Scientist: The target is an RNA-binding S4 domain-containing protein from Clostridia, or possibly one domain of it. Its site is a patch of strands and loops with many charged side chains, and the binder is an antibody Fv.

Target: MKEVKINTDYITLDQFLKYVGIAETGGKGKQMILDGLVKVNGNIELKRGKKLRSGDIVVVNGHEFIIL

Starting design: VH: EVQLVQSGAEVKKPGASVKVSCKASGYTFDTFAMHWVRQAPGQGLEWIGGIKLAYLYPVYRRKFQGRVTMTADTSTSTVYMELSSLRSEDTAVYYCARRKGSEGLGVWGQGTLVTVSS VL: DVQVTQSPSSLSASVGDRVTITCRSSQSTKDPDVTDDLSWYLHKPGKAPQLLIYEADKRASGVPDRFSGSGSGTDFTLTISSLQPEDFATYYCMQDDNTRLTFGQGTKVEIK

This is the structural model for those sequences.
Amino acid sequence: MKEVKINTDYITLDQFLKYVGIAETGGKGKQMILDGLVKVNGNIELKRGKKLRSGDIVVVNGHEFIIL
Amino acid sequence: EVQLVQSGAEVKKPGASVKVSCKASGYTFDTFAMHWVRQAPGQGLEWIGGIKLAYLYPVYRRKFQGRVTMTADTSTSTVYMELSSLRSEDTAVYYCARRKGSEGLGVWGQGTLVTVSS
Amino acid sequence: DVQVTQSPSSLSASVGDRVTITCRSSQSTKDPDVTDDLSWYLHKPGKAPQLLIYEADKRASGVPDRFSGSGSGTDFTLTISSLQPEDFATYYCMQDDNTRLTFGQGTKVEIK
């Protein structure tokens, strides 16, 4: 599990995928989310604007991230 | 399993300060944010502030800015809230609450009654 | 600061009744791609508050399915489909404005 620090109270899921390098752009991140490829806290997340906060766990492409 | 245990009730005089503790167990302490909420007699819930424990960075409700300090001791998994220049209207039950990621305030301490009287 | 107003401030109901509580927030999330950060809590005297609903319409773990949330933007609703004896309590909505939290003033649900 990779620890990811953010400088804000939250980051949206599409911005997160770009931030960690899973997606090249926010638009590519959006498409991955709409395709059901991303889990947050064990559940498939379909909203690209899901707000991720300290303690959330994201799973995508076999990578597991925790927000700090 | 996840628990927040607060310090005991306090009786204070106007002008004094109070420091309430909140000891966390059953999870990785510095992963989540800790918030403080109070309820005065006959009143609703009021958010006081929160602290993001990964950075020890507090944010306070504007009304409490200058009177409240939130700190943490990671070695004891304990968060503190200190409220100074106490007034009778600060009489309340004070709760700590863990922000459960995107799921809001999911775990709460038992509450600490602070009574301010002359 | 965000202003959060609940309606009604109190109500009387019987076991089995459908109860509806509304919350209006001065902050609007008008972008349909961004989640509404509005949650609902139950609070009984002598007990800690309990999270019921988060992100406007998602039930917290362990919360019975008679509790549901709805709404978006500035207007939100908590519904209890069939009131149970343990549901007599004060209910609060809470808005997160990305930095600070604001509770509504509360709605007391009393036995008729």
């Amino acid at each position: 599990m990779k620890e990811v620090k953010i400088n804000t109270d939250y980051i949206t899921l599409d911005q997160f995928l770009k931030y960690v390098g899973i997606a090249e752009t926010g638009g590519k991140g959006k498409q991955m989310i709409l395709d059901g490829l991303v889990k947050v806290n064990g559940n498939i997340e379909l909203k690209r604007g899901k707000k991720l906060r300290s303690g959330d766990i994201v799973v995508v492409n076999g990578h597991e991230f925790i927000i700090l | 399993e996840v628990q927040l245990v607060q310090s005991g009730a306090e009786v204070k005089k106007p002008g004094a300060s109070v420091k309430v503790s909140c000891k966390a167990s059953g999870y990785t302490f510095d992963t989540f944010a800790m918030h403080w909420v109070r309820q005065a007699p006959g009143q609703g819930l009021e958010w006081i502030g929160g602290i993001k424990l990964a950075y020890l960075y507090p944010v306070y409700r504007r009304k409490f800015q200058g009177r409240v300090t939130m700190t943490a001791d990671t070695s004891t998994s304990t968060v503190y809230m200190e409220l100074s220049s106490l007034r009778s209207e600060d009489t309340a039950v004070y709760y700590c609450a863990r922000r459960k990621g995107s799921e809001g305030l999911g775990v709460w301490g038992q509450g600490t009654l602070v009574t301010v009287s002359s | 600061d965000v202003q959060v107003t609940q309606s009604p401030s109190s109500l009387s109901a019987s076991v089995g009744d459908r109860v509806t509580i509304t919350c209006r927030s001065s902050q609007s999330t008008k972008d349909p791609d961004v989640t509404d950060d509005l949650s609902w809590y139950l609070h009984k005297p002598g007990k800690a508050p309990q999270l019921l609903i988060y992100e406007a319409d998602k039930r917290a773990s362990g919360v019975p399915d008679r509790f549901s949330g709805s709404g978006s933007g500035t207007d939100f609703t908590l519904t209890i489909s069939s009131l149970q004896p343990e549901d007599f309590a004060t209910y609060y909505c809470m808005q997160d404005d990305n930095t600070r939290l604001t509770f509504g003033q509360g709605t007391k649900v009393e036995i008729k």

How should I read the mutants?

Colleague: The interfaces are computer models, and every effect on binding is predicted from them, not measured. H: and L: mark the binder's heavy and light chains, and target residues have no prefix. Numbering is sequential along each chain, not an antibody scheme.

Scientist: What does H:Y55L + H:R99S do?

Colleague: The pair is predicted to be damaging. Originally H:Y55, in CDR-H2, rests against K5 and I6 and hydrogen-bonds to the I6 backbone, while H:R99, in CDR-H3, lies against R53 despite their shared positive charge. The mutant cannot be placed reliably, and neither mutation can be blamed alone.

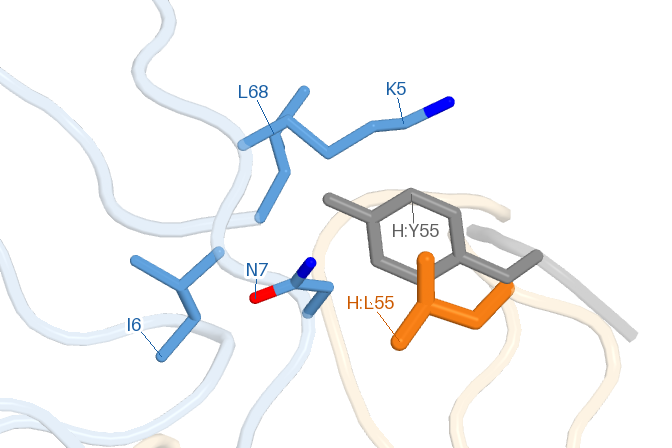
H:Y55L is shown near K5, I6, N7 and L68, with the old side chain gray, the new one orange and target residues blue. Only one of the repeated predictions is pictured each time, with dashes for its possible hydrogen bonds; the text follows the consensus of the predictions, so the two can differ.

Scientist: And H:A33R?

Colleague: It is predicted to bind more weakly. H:A33, in CDR-H1, only grazes S54. Arginine may be too bulky there, though no dependable pose confirms that.

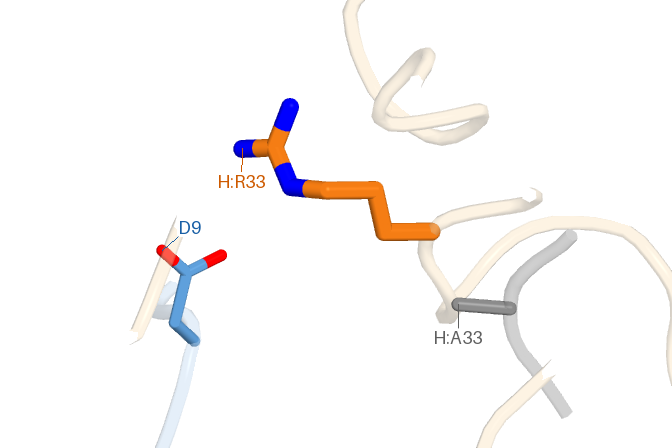
H:A33R is shown with target D9.

Scientist: How about L:E55K + L:T99E?

Colleague: That is predicted to be severely damaging. L:E55, in CDR-L2, forms a salt bridge with K50, and L:T99, in CDR-L3, brushes D9. The mutant's placement is uncertain, but each mutation could bring like charges together.

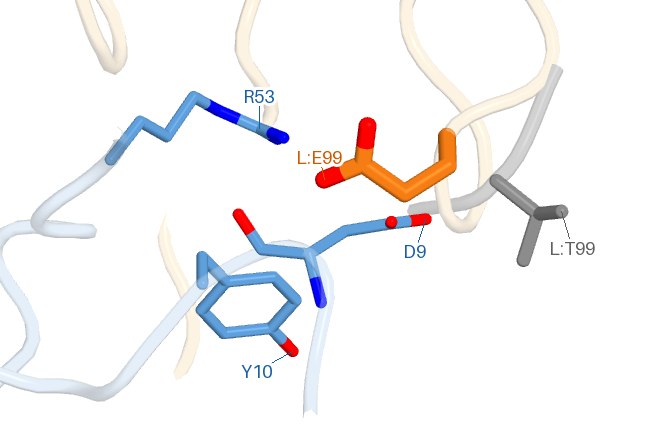
L:T99E is overlaid on the earlier design's pose beside target D9, Y10 and R53.

Scientist: What happens with H:E103R + L:E55D?

Colleague: They are predicted to be tolerated, without a gain, so the starting design stays. H:E103, in CDR-H3, hardly reaches N41, whereas arginine lies against it and hydrogen-bonds to both N41 and the G55 backbone. L:D55 retains the K50 salt bridge, suggesting that either acid can serve.

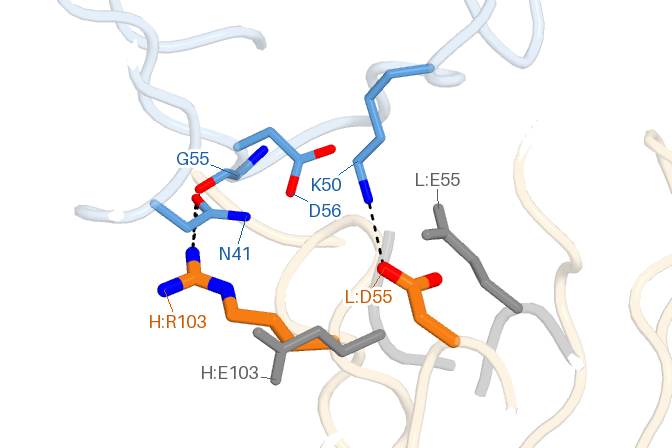
H:E103R + L:E55D is shown with target N41, K50, G55 and D56.

Scientist: And H:Y55R?

Colleague: This is predicted to be harmless, but is not kept. Arginine trades the tyrosine's packing and backbone hydrogen bond for faint contact with I6 and N7. The contacts do not explain why that costs so little.

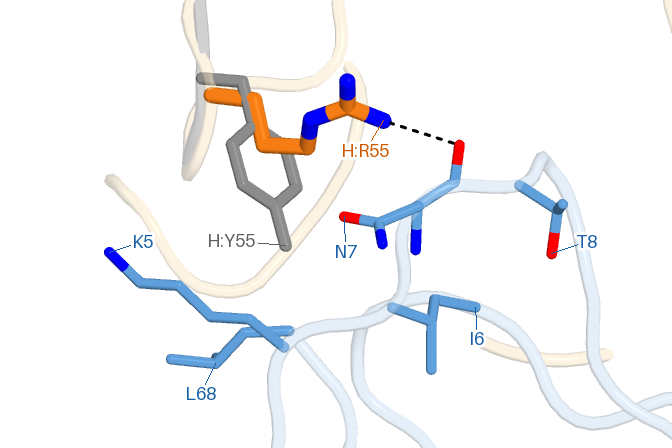
H:Y55R appears with target K5, I6, N7, T8 and L68.

Scientist: What about H:R99K + H:S102I?

Colleague: Much weaker binding is predicted. H:R99 lies against R53, and H:S102, also in CDR-H3, hydrogen-bonds to K50 and D56. Lysine preserves charge, while isoleucine removes a hydroxyl and adds bulk. That makes the serine's loss a plausible cause, but the mutations come together and yield no trustworthy pose.

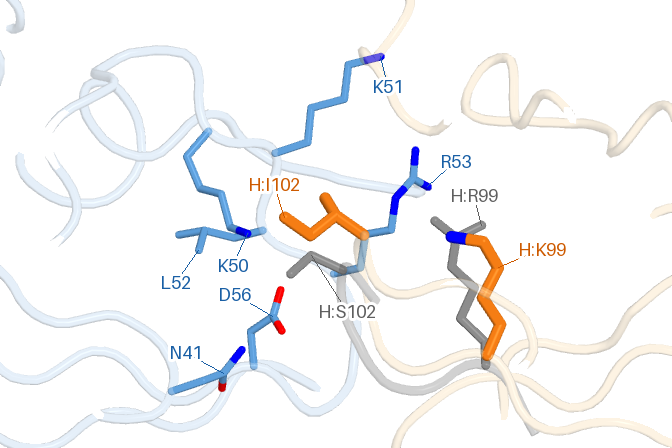
H:R99K + H:S102I is overlaid on the earlier design's pose with target N41, K50, K51, L52, R53 and D56.

Scientist: How does H:F32T fare?

Colleague: It is predicted to be harmful. The H:F32 ring, in CDR-H1, covers G55, whose lack of a side chain leaves backbone accessible. Threonine may cover it less well in this design, though the mutant's geometry is unresolved.

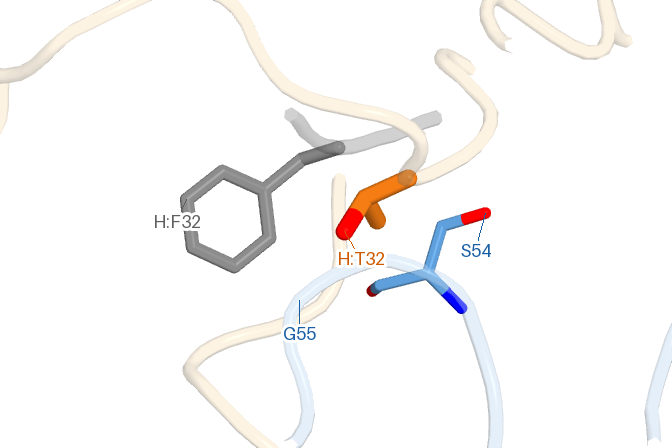
H:F32T is overlaid on the earlier design's pose near target S54 and G55.

Scientist: And L:T99G?

Colleague: It is predicted to bind more tightly and becomes the best design so far. A glancing contact with D9 turns into a backbone hydrogen bond, perhaps because glycine lets the loop approach. In CDR-L1, L:D31 and L:D37 gain salt bridges to R48 and K51 respectively, although L:N98 loses its Y10 packing and K51 hydrogen bond.

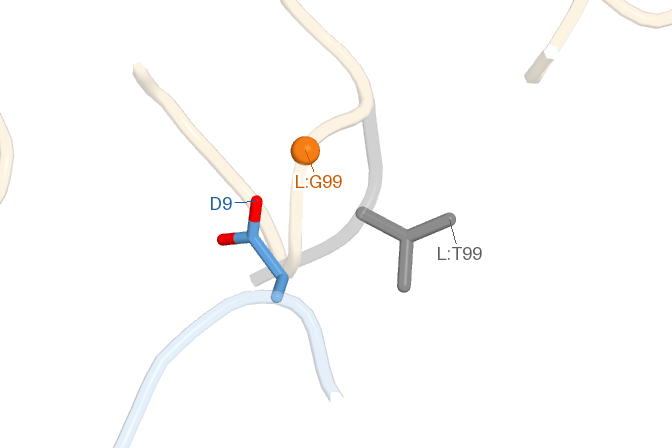
L:T99G is shown with target D9.

Scientist: What does L:D96Y do on that background?

Colleague: The prediction is weaker binding. L:D96, in CDR-L3, sits near the like-charged D9 but forms a salt bridge with R53. Tyrosine touches both and hydrogen-bonds to D9, which apparently does not repay the lost charge pair.

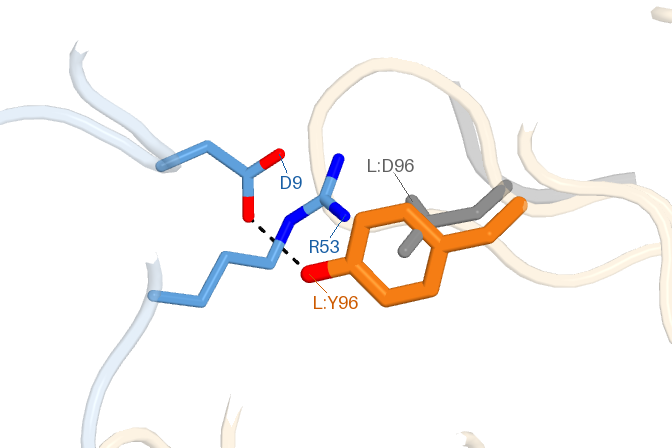
L:D96Y appears with target D9 and R53.

Scientist: And H:G101R + L:D96Y?

Colleague: Together they are predicted to be very harmful. The R53 salt bridge goes again, and H:G101, in CDR-H3, gives up a backbone-to-backbone hydrogen bond with S54 as arginine settles against N41. H:R99 gains bonds to S54 and D56, while H:K52 loses one to T8. Since the tyrosine alone costs less, replacing glycine probably adds harm.

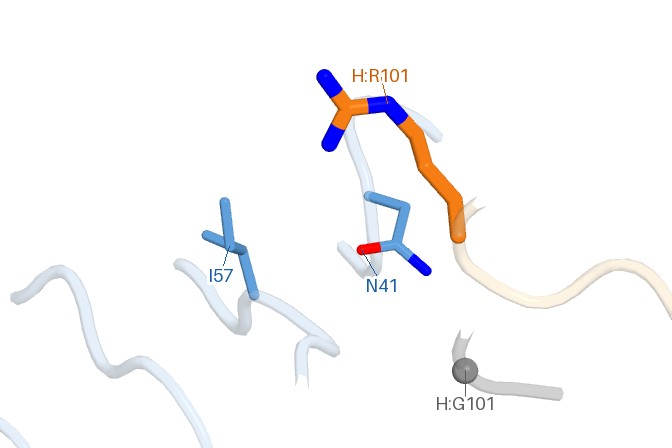
H:G101R is shown with target N41 and I57, with the old binder overlaid on the new pose.

Scientist: What about H:D30Y?

Colleague: That is predicted to be advantageous, and it is carried forward. The CDR-H1 aspartate scarcely meets L68, whereas tyrosine lies against L68 and E3 and hydrogen-bonds to E3. A ring tipped with a hydroxyl seems to suit these hydrophobic and acidic neighbours. H:Y55 also gains a hydrogen bond to the L68 backbone, while H:K52 loses one to the I6 backbone.

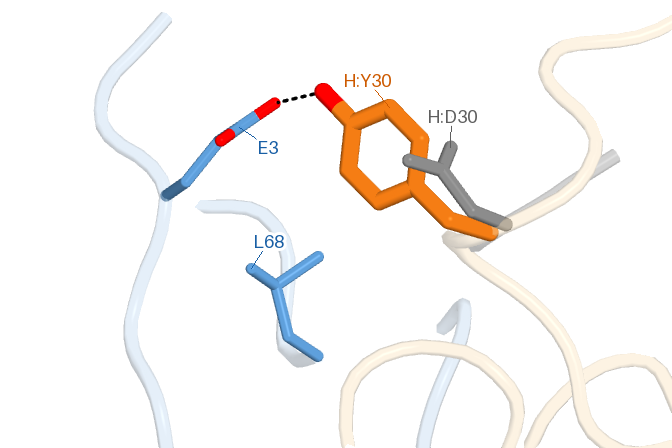
H:D30Y is shown with target E3 and L68.

Scientist: How does H:A33N + H:Y57R compare?

Colleague: The pair is predicted to be helpful, and both join the best design so far. Asparagine hydrogen-bonds to S54, which alanine only skimmed. In CDR-H2, H:R57 bonds to the N7 backbone, where tyrosine had no lasting contact. Nearby, H:K52 exchanges its T8 bond for bonds to I6, S54 and L68, and H:Y55 loses its bonds to I6 and L68. Either mutation, or that rearrangement, could supply the benefit.

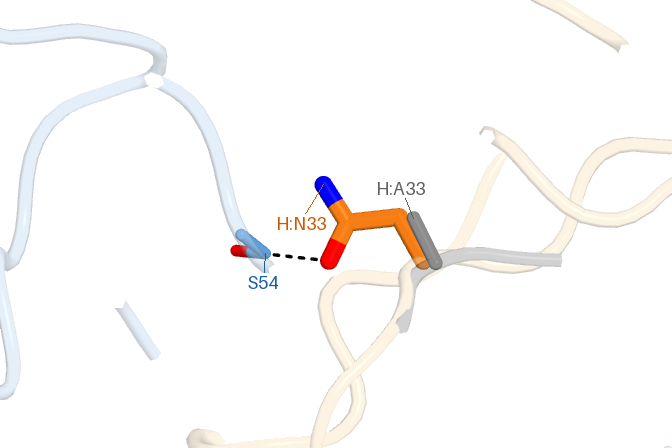
H:A33N appears with target S54.

Scientist: And H:Y30R?

Colleague: It is predicted to be tolerated, with no advantage, so tyrosine stays. Arginine loses the E3 and L68 contacts and makes no stable replacements. The earlier gain may therefore owe more to removing an acid near E3 than to adding a ring.

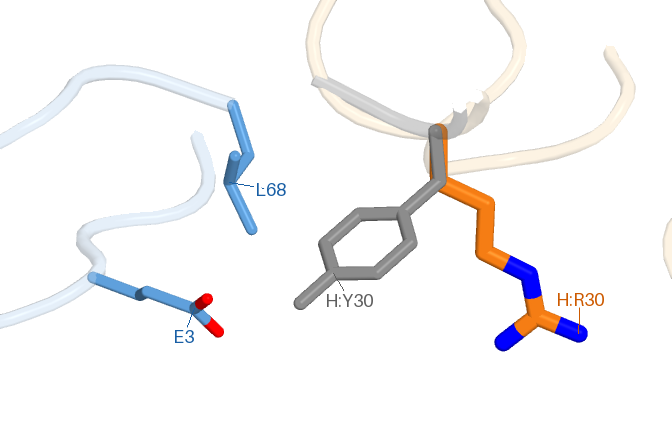
H:Y30R is shown with target E3 and L68.

Scientist: What comes of H:S102G + L:D96S?

Colleague: This mutant is predicted to bind far more weakly. H:G102 lacks the hydrogen bonds to K50 and D56, and L:S96 lacks the R53 salt bridge, leaving only marginal contacts. Both losses probably matter, but their shares cannot be separated.

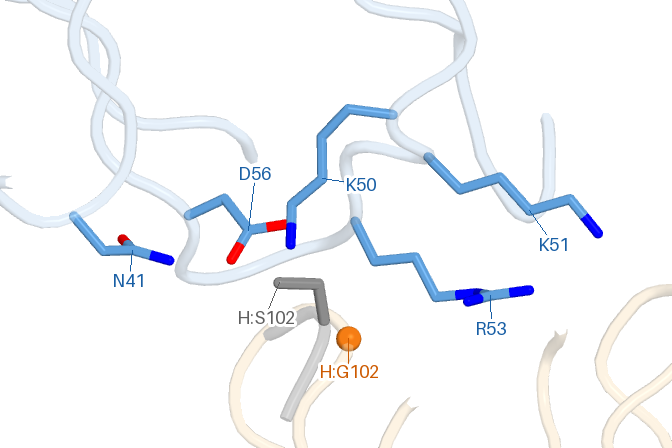
H:S102G appears with target N41, K50, K51, R53 and D56.

Scientist: And L:G99A?

Colleague: Predicted binding is essentially unchanged, so glycine remains. Alanine keeps the backbone hydrogen bond to D9 and adds packing there. Small size, more than glycine's particular flexibility, seems to be what counts.

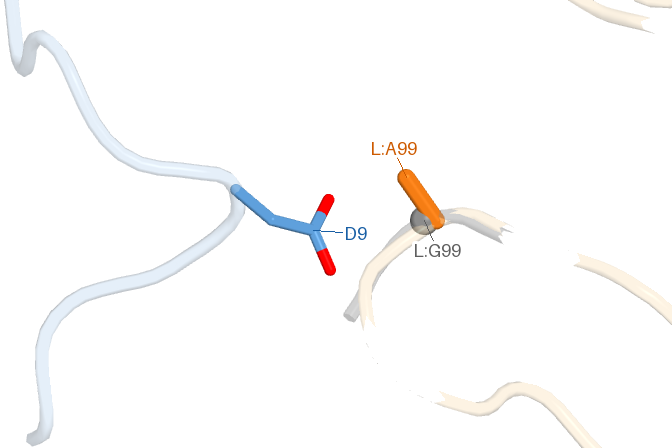
L:G99A is shown with target D9.

Scientist: What about H:R99W + L:N98W?

Colleague: The combination is predicted to be damaging. H:W99 still lies against R53, without the charge repulsion, and L:W98 replaces faint contact with D9 and Y10 by packing against T8 and Y10. However, H:S102 loses a hydrogen bond to D56, so the large rings may disturb nearby polar contacts.

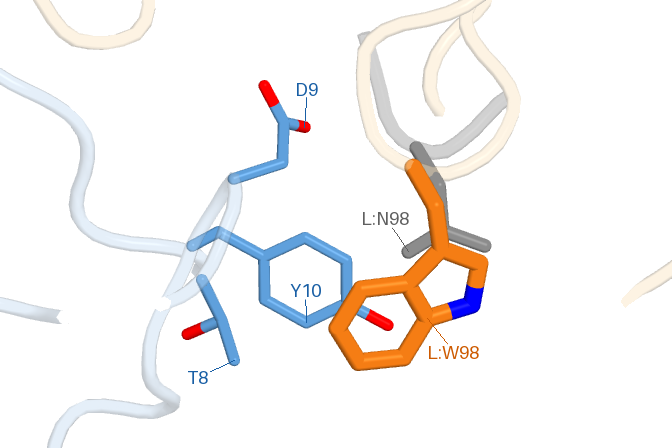
L:N98W appears with target T8, D9 and Y10.

Scientist: What does H:F32T do in the best design so far?

Colleague: Here it is predicted to be harmless, though it is not adopted. Threonine leaves G55 and just brushes S54. H:K100 now lies against G55, and H:S102 trades hydrogen bonds to K50 and D56 for one to the K51 backbone. Such compensation may explain why the same mutation costs less than in the starting design.

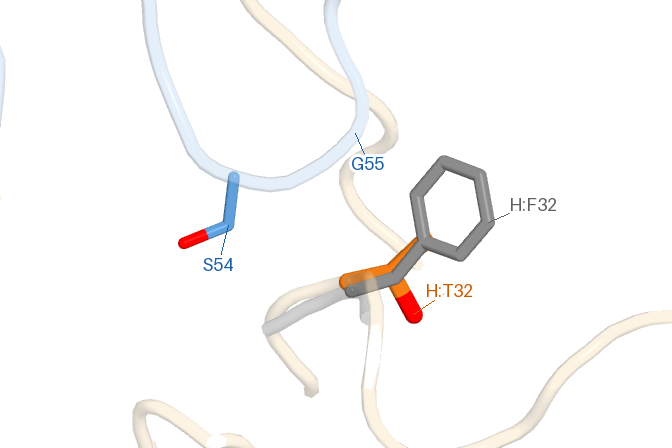
H:F32T is shown with target S54 and G55.

Scientist: Which design is best overall?

Colleague: The one carrying H:D30Y + H:A33N + H:Y57R + L:T99G. It is predicted to bind far more tightly than the start, with a confidently modelled interface.

Its sequence is: VH: EVQLVQSGAEVKKPGASVKVSCKASGYTFYTFNMHWVRQAPGQGLEWIGGIKLAYLRPVYRRKFQGRVTMTADTSTSTVYMELSSLRSEDTAVYYCARRKGSEGLGVWGQGTLVTVSS VL: DVQVTQSPSSLSASVGDRVTITCRSSQSTKDPDVTDDLSWYLHKPGKAPQLLIYEADKRASGVPDRFSGSGSGTDFTLTISSLQPEDFATYYCMQDDNGRLTFGQGTKVEIK

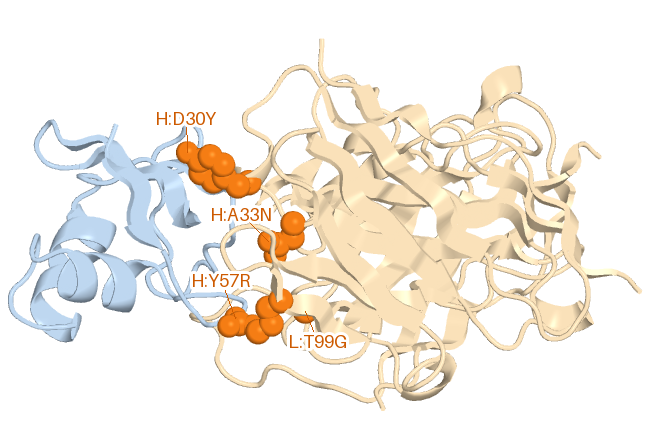
The whole final complex is shown with the target pale blue, the binder pale orange and side chains that differ from the start as orange spheres.

Scientist: So what does this target want from a binder?

Colleague: The predictions favor light-chain acids facing its basic loop: L:D31 and L:D33 at R48, L:D37 at K51 and R53, an acid at L:55 for K50, and L:D96 at R53. The CDR-L1 acids are supported by modelled contacts alone. Small residues suit the close approaches, with H:G101 bonding to S54, H:S102 to K50 and D56, and glycine or alanine at L:99 to D9. Tyrosine or arginine is favored over aspartate at H:30, and H:N33 with H:R57 is favored as a pair offering hydrogen bonds to S54 and N7.

The predictions argue against placing new like charges opposite K50 and D9, putting arginine at H:33 or H:101, and trading the R53 salt bridge for aromatic packing. Extra contacts alone do not ensure tighter predicted binding, and a mutation's cost can depend on the design around it.